# An antibody Fv against an archaeal RNA-binding protein

The starting design is an antibody Fv lying across an archaeal RNA-binding protein, possibly a single domain of it.

Target sequence: MLRQAKDKSTPVTIRIGKEGITDSVVSELSDQLSKRDIVKAKANRGLLNGSTERTQAFESLADATGSRLVHTRGNTAVFWSGRS

Starting Fv: VH: DVQLQESGPSLVKPSQTLSLTCSVTGDSKSKPDESWIRKFPGNRLEYMGFVYYDGRIYYNPSLKSRISITRDTSKNQYYLDLNSVTTEDTATYYCANYLVMYWGQGTLVTVSA VL: DIVLTQSPATLSVTPGNSVSLSCRASQSLLGFLHWYQQKSHESPRLLIKYAKSINSGIPSRFSGSGSGTDFTLSINSVETEDFGMYFCQQLYGKLRTFGGGTKLEIK

The two are predicted to dock like this:
């Protein structure tokens, strides 16, 4: 599980654009997590300034989707559904 | 549809413990999470704390020495204890889900000698 | 703590006119902001999710806008049933804080 979360070949399937965190981003992430154990998301460059802001934003997104933030690197975050 | 309902005493004496129950009905698929919020006279809302579905708990720092939030997932019930109350704890107390999308009806608790 | 400042504190309006209510945050919320309505003797009702999304069952005359630190709730053509208190709330931090509220009243 954690090794898959760090795997660079795992594709980004959620992008967080200039509008930031929207209901559609939360809904899409929730939907993907209902189908897969691990989902990787990436925020647009410049949206989140600094590692503290990035971690807080991704933690808030995990909370909103009932999931866990298990890995971050730059503007990329990996969420775990909590299953298996 | 999800319904939340607070229950407990409406009058509590100073220095006692305020104890409330939140009963959740109509939802068999949501994760077992819950929040407590209170509204003071004068329309000020204060977030008191939450229990997350995986059991993690958070308390508002202004209350952390006095507050306890617990749950019984088999009964779909959540419990608030607030110790050592004063008249400043007089408020309407609400339960809500974690994301504060559904609110209970609220219960007025008066702290008076 | 994240401070939310709502303005104005009271807004008087004639039914049929449109209004905007302001909520300003002490730091960026990235859209983690909800709007609630509370009428006398009722529990709060969720109007707007994540700054912009109208909650199910809410009339389309309500809309939300803004991001970052400045957020607006708009009511197009206010109806008599809309009078009451309006609160913003942030869900960015674990300590979910509320604004002080705006009272919408008949002019």
């Amino acid at each position: 599980m954690l090794r898959q979360a760090k795997d660079k070949s795992t594709p980004v399937t959620i992008r967080i654009g200039k509008e930031g965190i929207t209901d559609s981003v939360v809904s899409e992430l929730s939907d993907q997590l209902s189908k897969r154990d691990i989902v990787k998301a990436k925020a647009n460059r410049g949206l989140l300034n600094g590692s503290t802001e990035r971690t807080q934003a991704f933690e808030s997104l995990a909370d909103a989707t009932g999931s866990r933030l298990v890995h971050t690197r730059g503007n990329t975050a990996v969420f775990w559904s909590g299953r298996s | 549809d999800v319904q939340l309902q607070e229950s407990g005493p409406s009058l509590v004496k100073p220095s006692q413990t305020l104890s409330l129950t939140c009963s959740v009905t109509g939802d068999s698929k949501s994760k077992p999470d819950e929040s407590w919020i209170r509204k003071f006279p004068g329309n000020r809302l204060e977030y008191m704390g939450f229990v997350y579905y995986d059991g993690r708990i958070y308390y508002n720092p202004s209350l952390k020495s006095r507050i306890s939030i617990t749950r019984d997932t088999s009964k779909n019930q959540y419990y608030l204890d607030l110790n050592s109350v004063t008249t400043e704890d007089t408020a309407t107390y609400y339960c809500a889900n974690y994301l504060v999308m559904y609110w209970g009806q609220g219960t007025l608790v008066t702290v008076s000698a | 703590d994240i401070v939310l400042t709502q303005s104005p504190a009271t807004l008087s309006v004639t039914p049929g006119n449109s209004v905007s209510l302001s909520c300003r945050a002490s730091q960026s919320l990235l859209g983690f902001l909800h709007w609630y309505q509370q009428k006398s003797h009722e529990s709060p009702r969720l109007l707007i999710k994540y700054a912009k999304s109208i909650n199910s069952g809410i009339p389309s005359r309500f809309s939300g806008s803004g991001s970052g630190t400045d957020f607006t709730l708009s009511i197009n053509s206010v109806e008599t049933e809309d009078f009451g208190m309006y609160f913003c709330q942030q869900l960015y931090g674990k300590l979910r804080t509320f604004g002080g509220g705006t009272k919408l009243e008949i002019k």

Numbering runs sequentially along each chain. The heavy chain meets target D63, A64, G66 and R68. The light chain covers target I21 to V26 and the helix bearing Q56, A57, S60 and L61.

Every structure and binding outcome here comes from computation, not experiment. Each candidate is compared with the template, the best design so far.

## The heavy-chain loops

Would heavy-chain K31R be a step backward? No, the prediction is more like standing still. Lysine in this CDR-H1 position hydrogen-bonds to the backbone of target G66. Arginine does the same and adds some packing there, to no evident benefit, so the template stays.

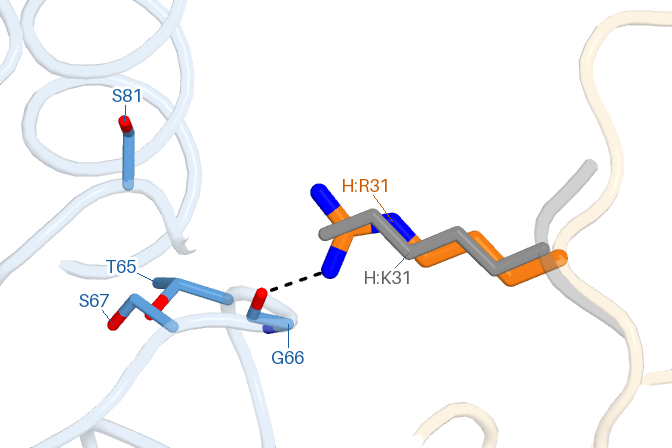
Heavy-chain K31R near target T65, G66, S67 and S81, with the old side chain gray, the new one orange and target residues blue. Dashes in these pictures mark polar contacts in a single prediction; the text follows the consensus of the predictions, so the two can differ.

Suppose we introduce heavy-chain V100G: what happens to binding? Predicted binding increases, and this becomes the template. Neither residue makes steady target contact from CDR-H3. Elsewhere, heavy-chain K31 gains a hydrogen bond to the target S81 backbone, and light-chain K94 a salt bridge with target D63. Glycine may let the loops settle differently.

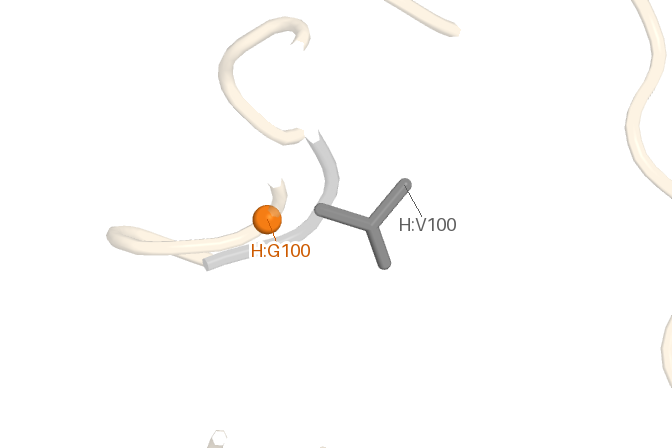
Heavy-chain V100G, with no target residue close enough to draw.

With heavy-chain Y52F, would the binder hold on more firmly? No, about as firmly as before in the model, so the template is unchanged. The CDR-H2 tyrosine packs against target D63 and hydrogen-bonds to it. Phenylalanine keeps only the packing, suggesting that the hydroxyl is dispensable.

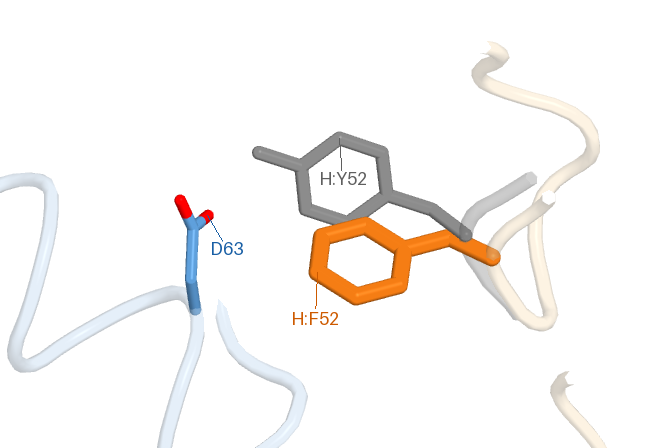
Heavy-chain Y52F beside target D63.

## Around target I21, D23 and G66

True or false: light-chain G31N would boost affinity. True, predicted affinity goes up, and the mutation is carried forward. Glycine in CDR-L1 only grazes target I21, whereas asparagine hydrogen-bonds to the backbones of E19 and I21. An amide suits exposed loop backbone, and seems to outweigh the loss of light-chain Y92 packing on target A57.

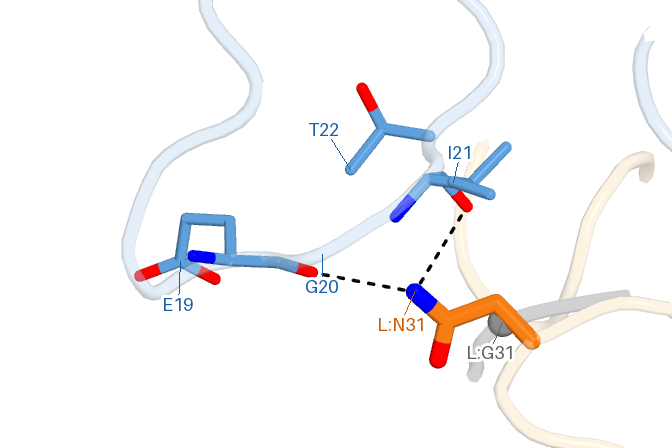
Light-chain G31N beside target E19, G20, I21 and T22.

Is complex formation favored or disfavored by light-chain S53N with G93D? Strongly disfavored, by prediction, and both are dropped. In CDR-L2, serine hydrogen-bonds to target D23, while asparagine bonds to its backbone instead. In CDR-L3, glycine brushes target Q56, while aspartate finds no steady partner. Heavy-chain K31 also loses target S81, though other contacts form. Either mutation could be responsible.

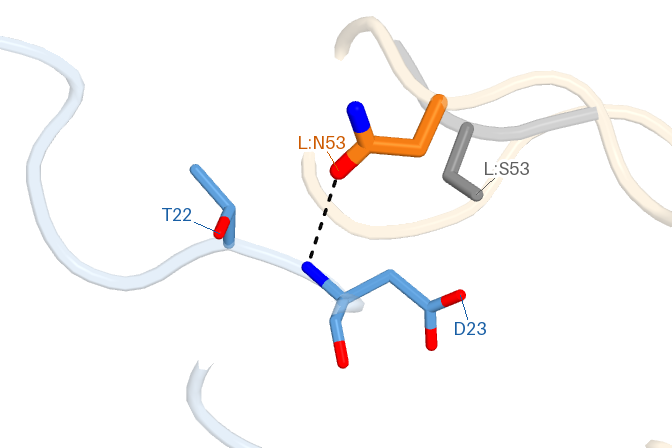
Light-chain S53N beside target T22 and D23.

Would light-chain K49G set the binder back? Yes, predicted binding worsens sharply, and the template stands. This framework lysine forms a salt bridge with target D23, which glycine cannot supply. The candidate has no reliable modelled pose, suggesting that the lysine helps anchor the Fv.

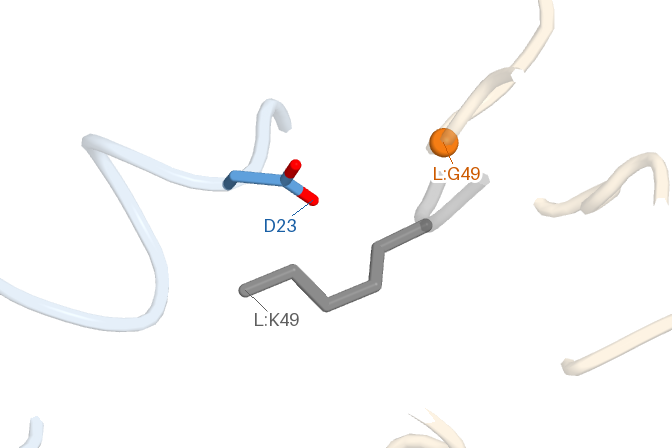
Light-chain K49G beside target D23.

What happens if we combine heavy-chain Y53S and light-chain S53Y? Predicted binding falls steeply, so neither is kept. The original tyrosine packs on target G66 and hydrogen-bonds to the G66 and S81 backbones, while the original serine bonds to D23. No convincing pose emerges to show the new contacts. A bulky ring might crowd D23, but the two effects cannot be separated.

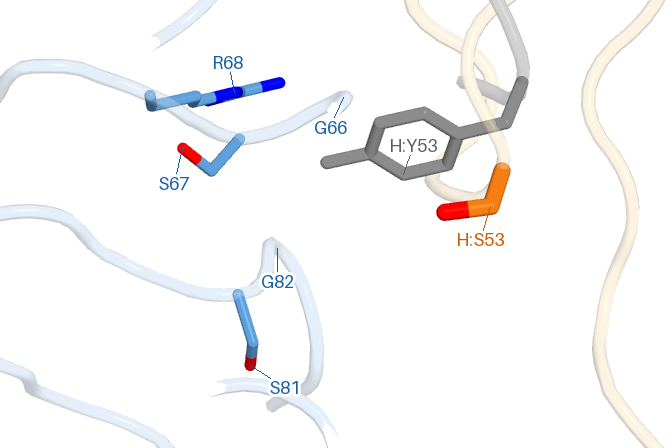
Heavy-chain Y53S near target G66, S67, R68, S81 and G82.

## Across both chains

On the current template, would heavy-chain K31R give a firmer hold? No, the predicted hold is again much the same, and lysine stays. Both side chains bond to the target S81 backbone and sit near the like charge of R83. Arginine also reaches the T65 backbone, and heavy-chain Y52 and Y53 gain contacts, without measurable effect on the computed outcome.

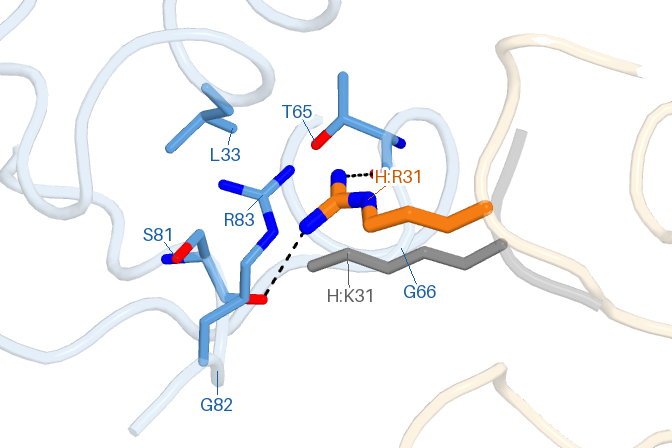
Heavy-chain K31R near target T65, G66, S81, G82 and R83.

True or false: light-chain N31D with F32L would raise affinity. False; predicted affinity drops heavily, and the pair is discarded. Aspartate keeps the backbone bond to target I21 but loses E19, plausibly because it lacks asparagine's hydrogen-bond donor. The smaller leucine still packs on I21 but no longer on S60. Both losses may contribute.

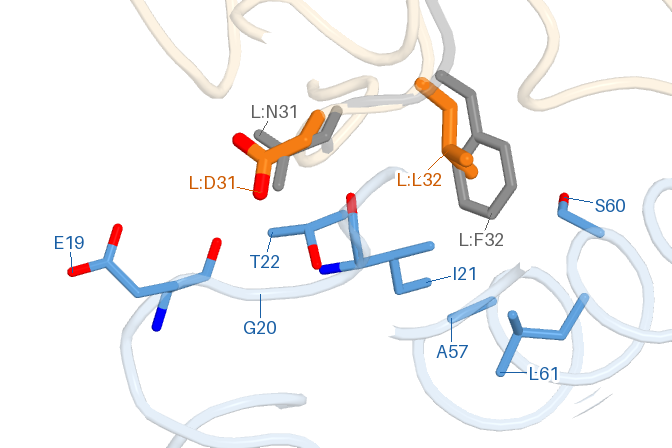
Light-chain N31D and F32L near target E19, I21, A57, S60 and L61.

Do heavy-chain R56Y and light-chain K49R favor or disfavor the complex? The prediction strongly disfavors it, leaving the template in place. The CDR-H2 arginine packs against target R68 despite their like charges, and the lysine pairs with target D23. The candidate's placement is too uncertain to show replacement contacts. Retaining positive charge at light-chain 49 is not enough here, though R56Y could be the cause.

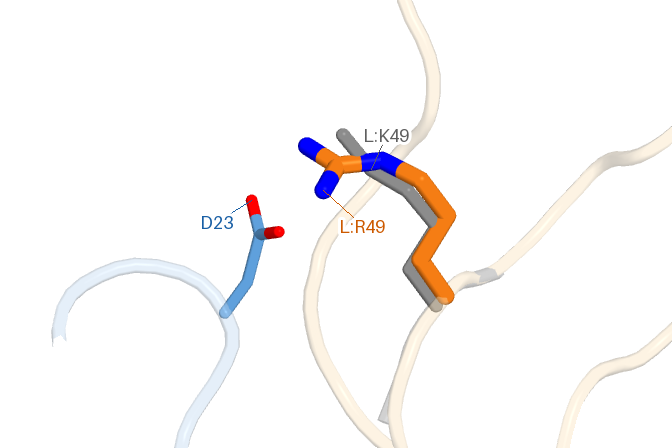
Light-chain K49R beside target D23, with the candidate overlaid on the template's pose.

## Around the target helix and R68

Would light-chain Y92H with K94R be a step backward? Yes, a large one in predicted binding, and neither is adopted. In CDR-L3, Y92 packs on target Q56 and makes backbone hydrogen bonds to Q56 and S60. Histidine bonds to S60 but loses Q56. Arginine preserves lysine's salt bridge with target D63, which casts suspicion on Y92H without isolating it.

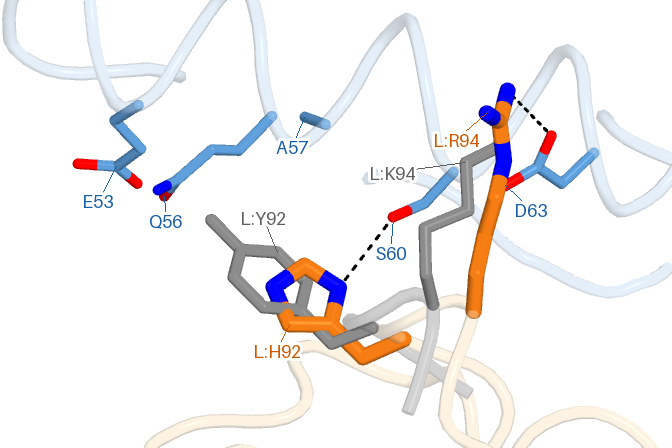
Light-chain Y92H and K94R near target Q56, A57, S60 and D63.

Suppose heavy-chain Y53N and Y98R go in together: how does binding respond? It increases in the prediction, and this candidate becomes the template. At 98 in CDR-H3, tyrosine merely packs on target D63, while arginine forms a salt bridge with it and a hydrogen bond to its backbone. At 53, asparagine gives up tyrosine's backbone bonds and just skims target G66.

Heavy-chain Y52 gains packing on G66, while heavy-chain K31 and L99 and light-chain K94 lose their contacts with target S81, A64 and D63, respectively. The new charge pairing plausibly outweighs these losses, although neither mutation is tested alone.

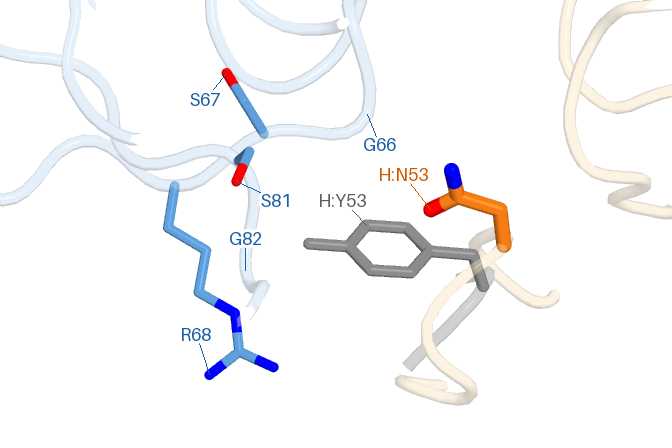
Heavy-chain Y53N near target G66, S67, R68, S81 and G82.

Would heavy-chain D54L tighten the grip? No, the modelled grip is about the same, so aspartate remains. Its CDR-H2 salt bridge with target R68 gives way to leucine packing on G82 and R83, and heavy-chain R56 gains a bond to the target S67 backbone. These exchanges appear to balance.

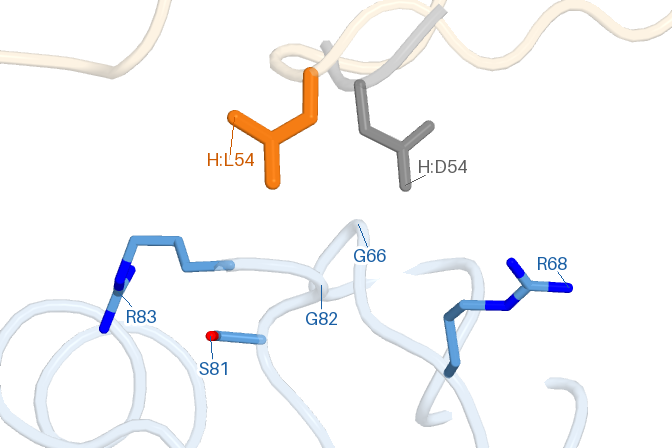
Heavy-chain D54L near target G66, R68, G82 and R83.

True or false: light-chain L30G would improve affinity. False; predicted affinity stays level, and the template is retained. The CDR-L1 leucine packs on target A57, whereas glycine has no lasting contact. Light-chain N31 picks up packing on target I21, perhaps compensating.

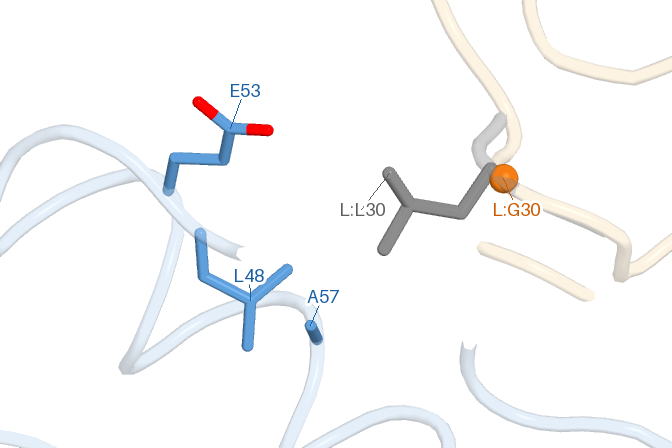
Light-chain L30G near target L48, E53 and A57.

Is complex formation helped or hindered by heavy-chain R56T with light-chain N31T? Hindered, the model predicts, so both are set aside. Threonine at 56 scarcely reaches target R68, where arginine packs. Threonine at 31 keeps the I21 backbone bond but loses E19, as aspartate does. Heavy-chain L99 regains target A64 while heavy-chain Y52 loses G66. The recurring E19 loss is suggestive, but both candidates carry a second mutation.

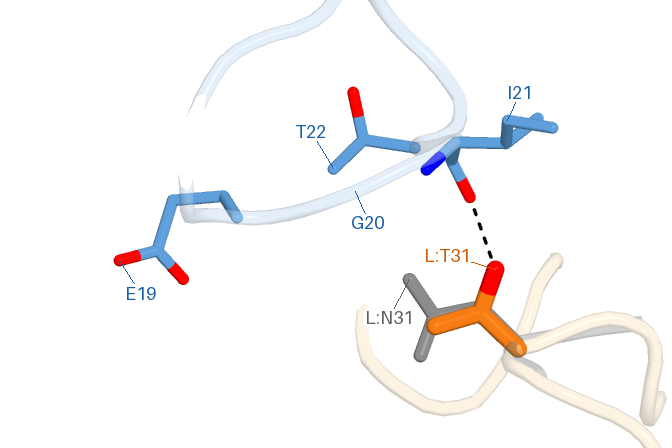
Light-chain N31T beside target E19, G20, I21 and T22.

## What this target wants

The best design carries heavy-chain Y53N, Y98R and V100G with light-chain G31N. It is predicted to bind far better than the start, with a confidently modelled interface.

Final Fv: VH: DVQLQESGPSLVKPSQTLSLTCSVTGDSKSKPDESWIRKFPGNRLEYMGFVYNDGRIYYNPSLKSRISITRDTSKNQYYLDLNSVTTEDTATYYCANRLGMYWGQGTLVTVSA VL: DIVLTQSPATLSVTPGNSVSLSCRASQSLLNFLHWYQQKSHESPRLLIKYAKSINSGIPSRFSGSGSGTDFTLSINSVETEDFGMYFCQQLYGKLRTFGGGTKLEIK

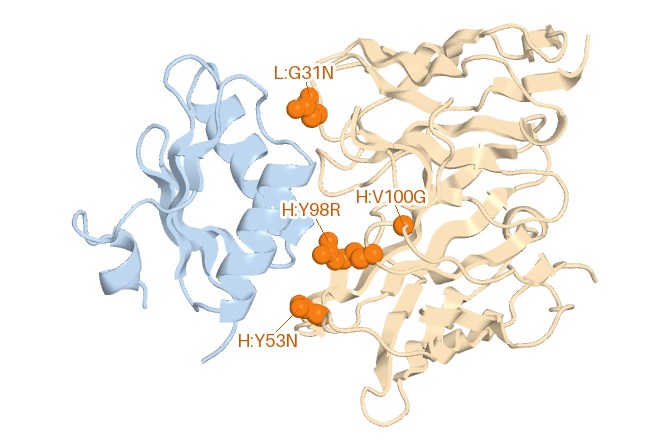
The final complex, with the target pale blue, the binder pale orange and side chains that differ from the start as orange spheres.

The predictions favor positive side chains facing the target's aspartates: light-chain K49 at D23, and heavy-chain R98, joined by light-chain R96, at D63. They also favor an amide at light-chain 31 for the E19 and I21 backbones, and glycine at heavy-chain 100.

The best design keeps aromatic packing from light-chain F32 on target I21, S60 and L61, Y50 on D23 and V26, and Y92 on Q56. It also retains the small, polar light-chain S53 at D23 and heavy-chain R56 against R68. Heavy-chain 31, 52 and 54 and light-chain 30 tolerate the substitutions tried.

The clearest thing to avoid is stripping away light-chain K49. Replacing light-chain N31, F32, S53 or Y92, or heavy-chain R56, also looks risky, though that evidence comes from paired mutations.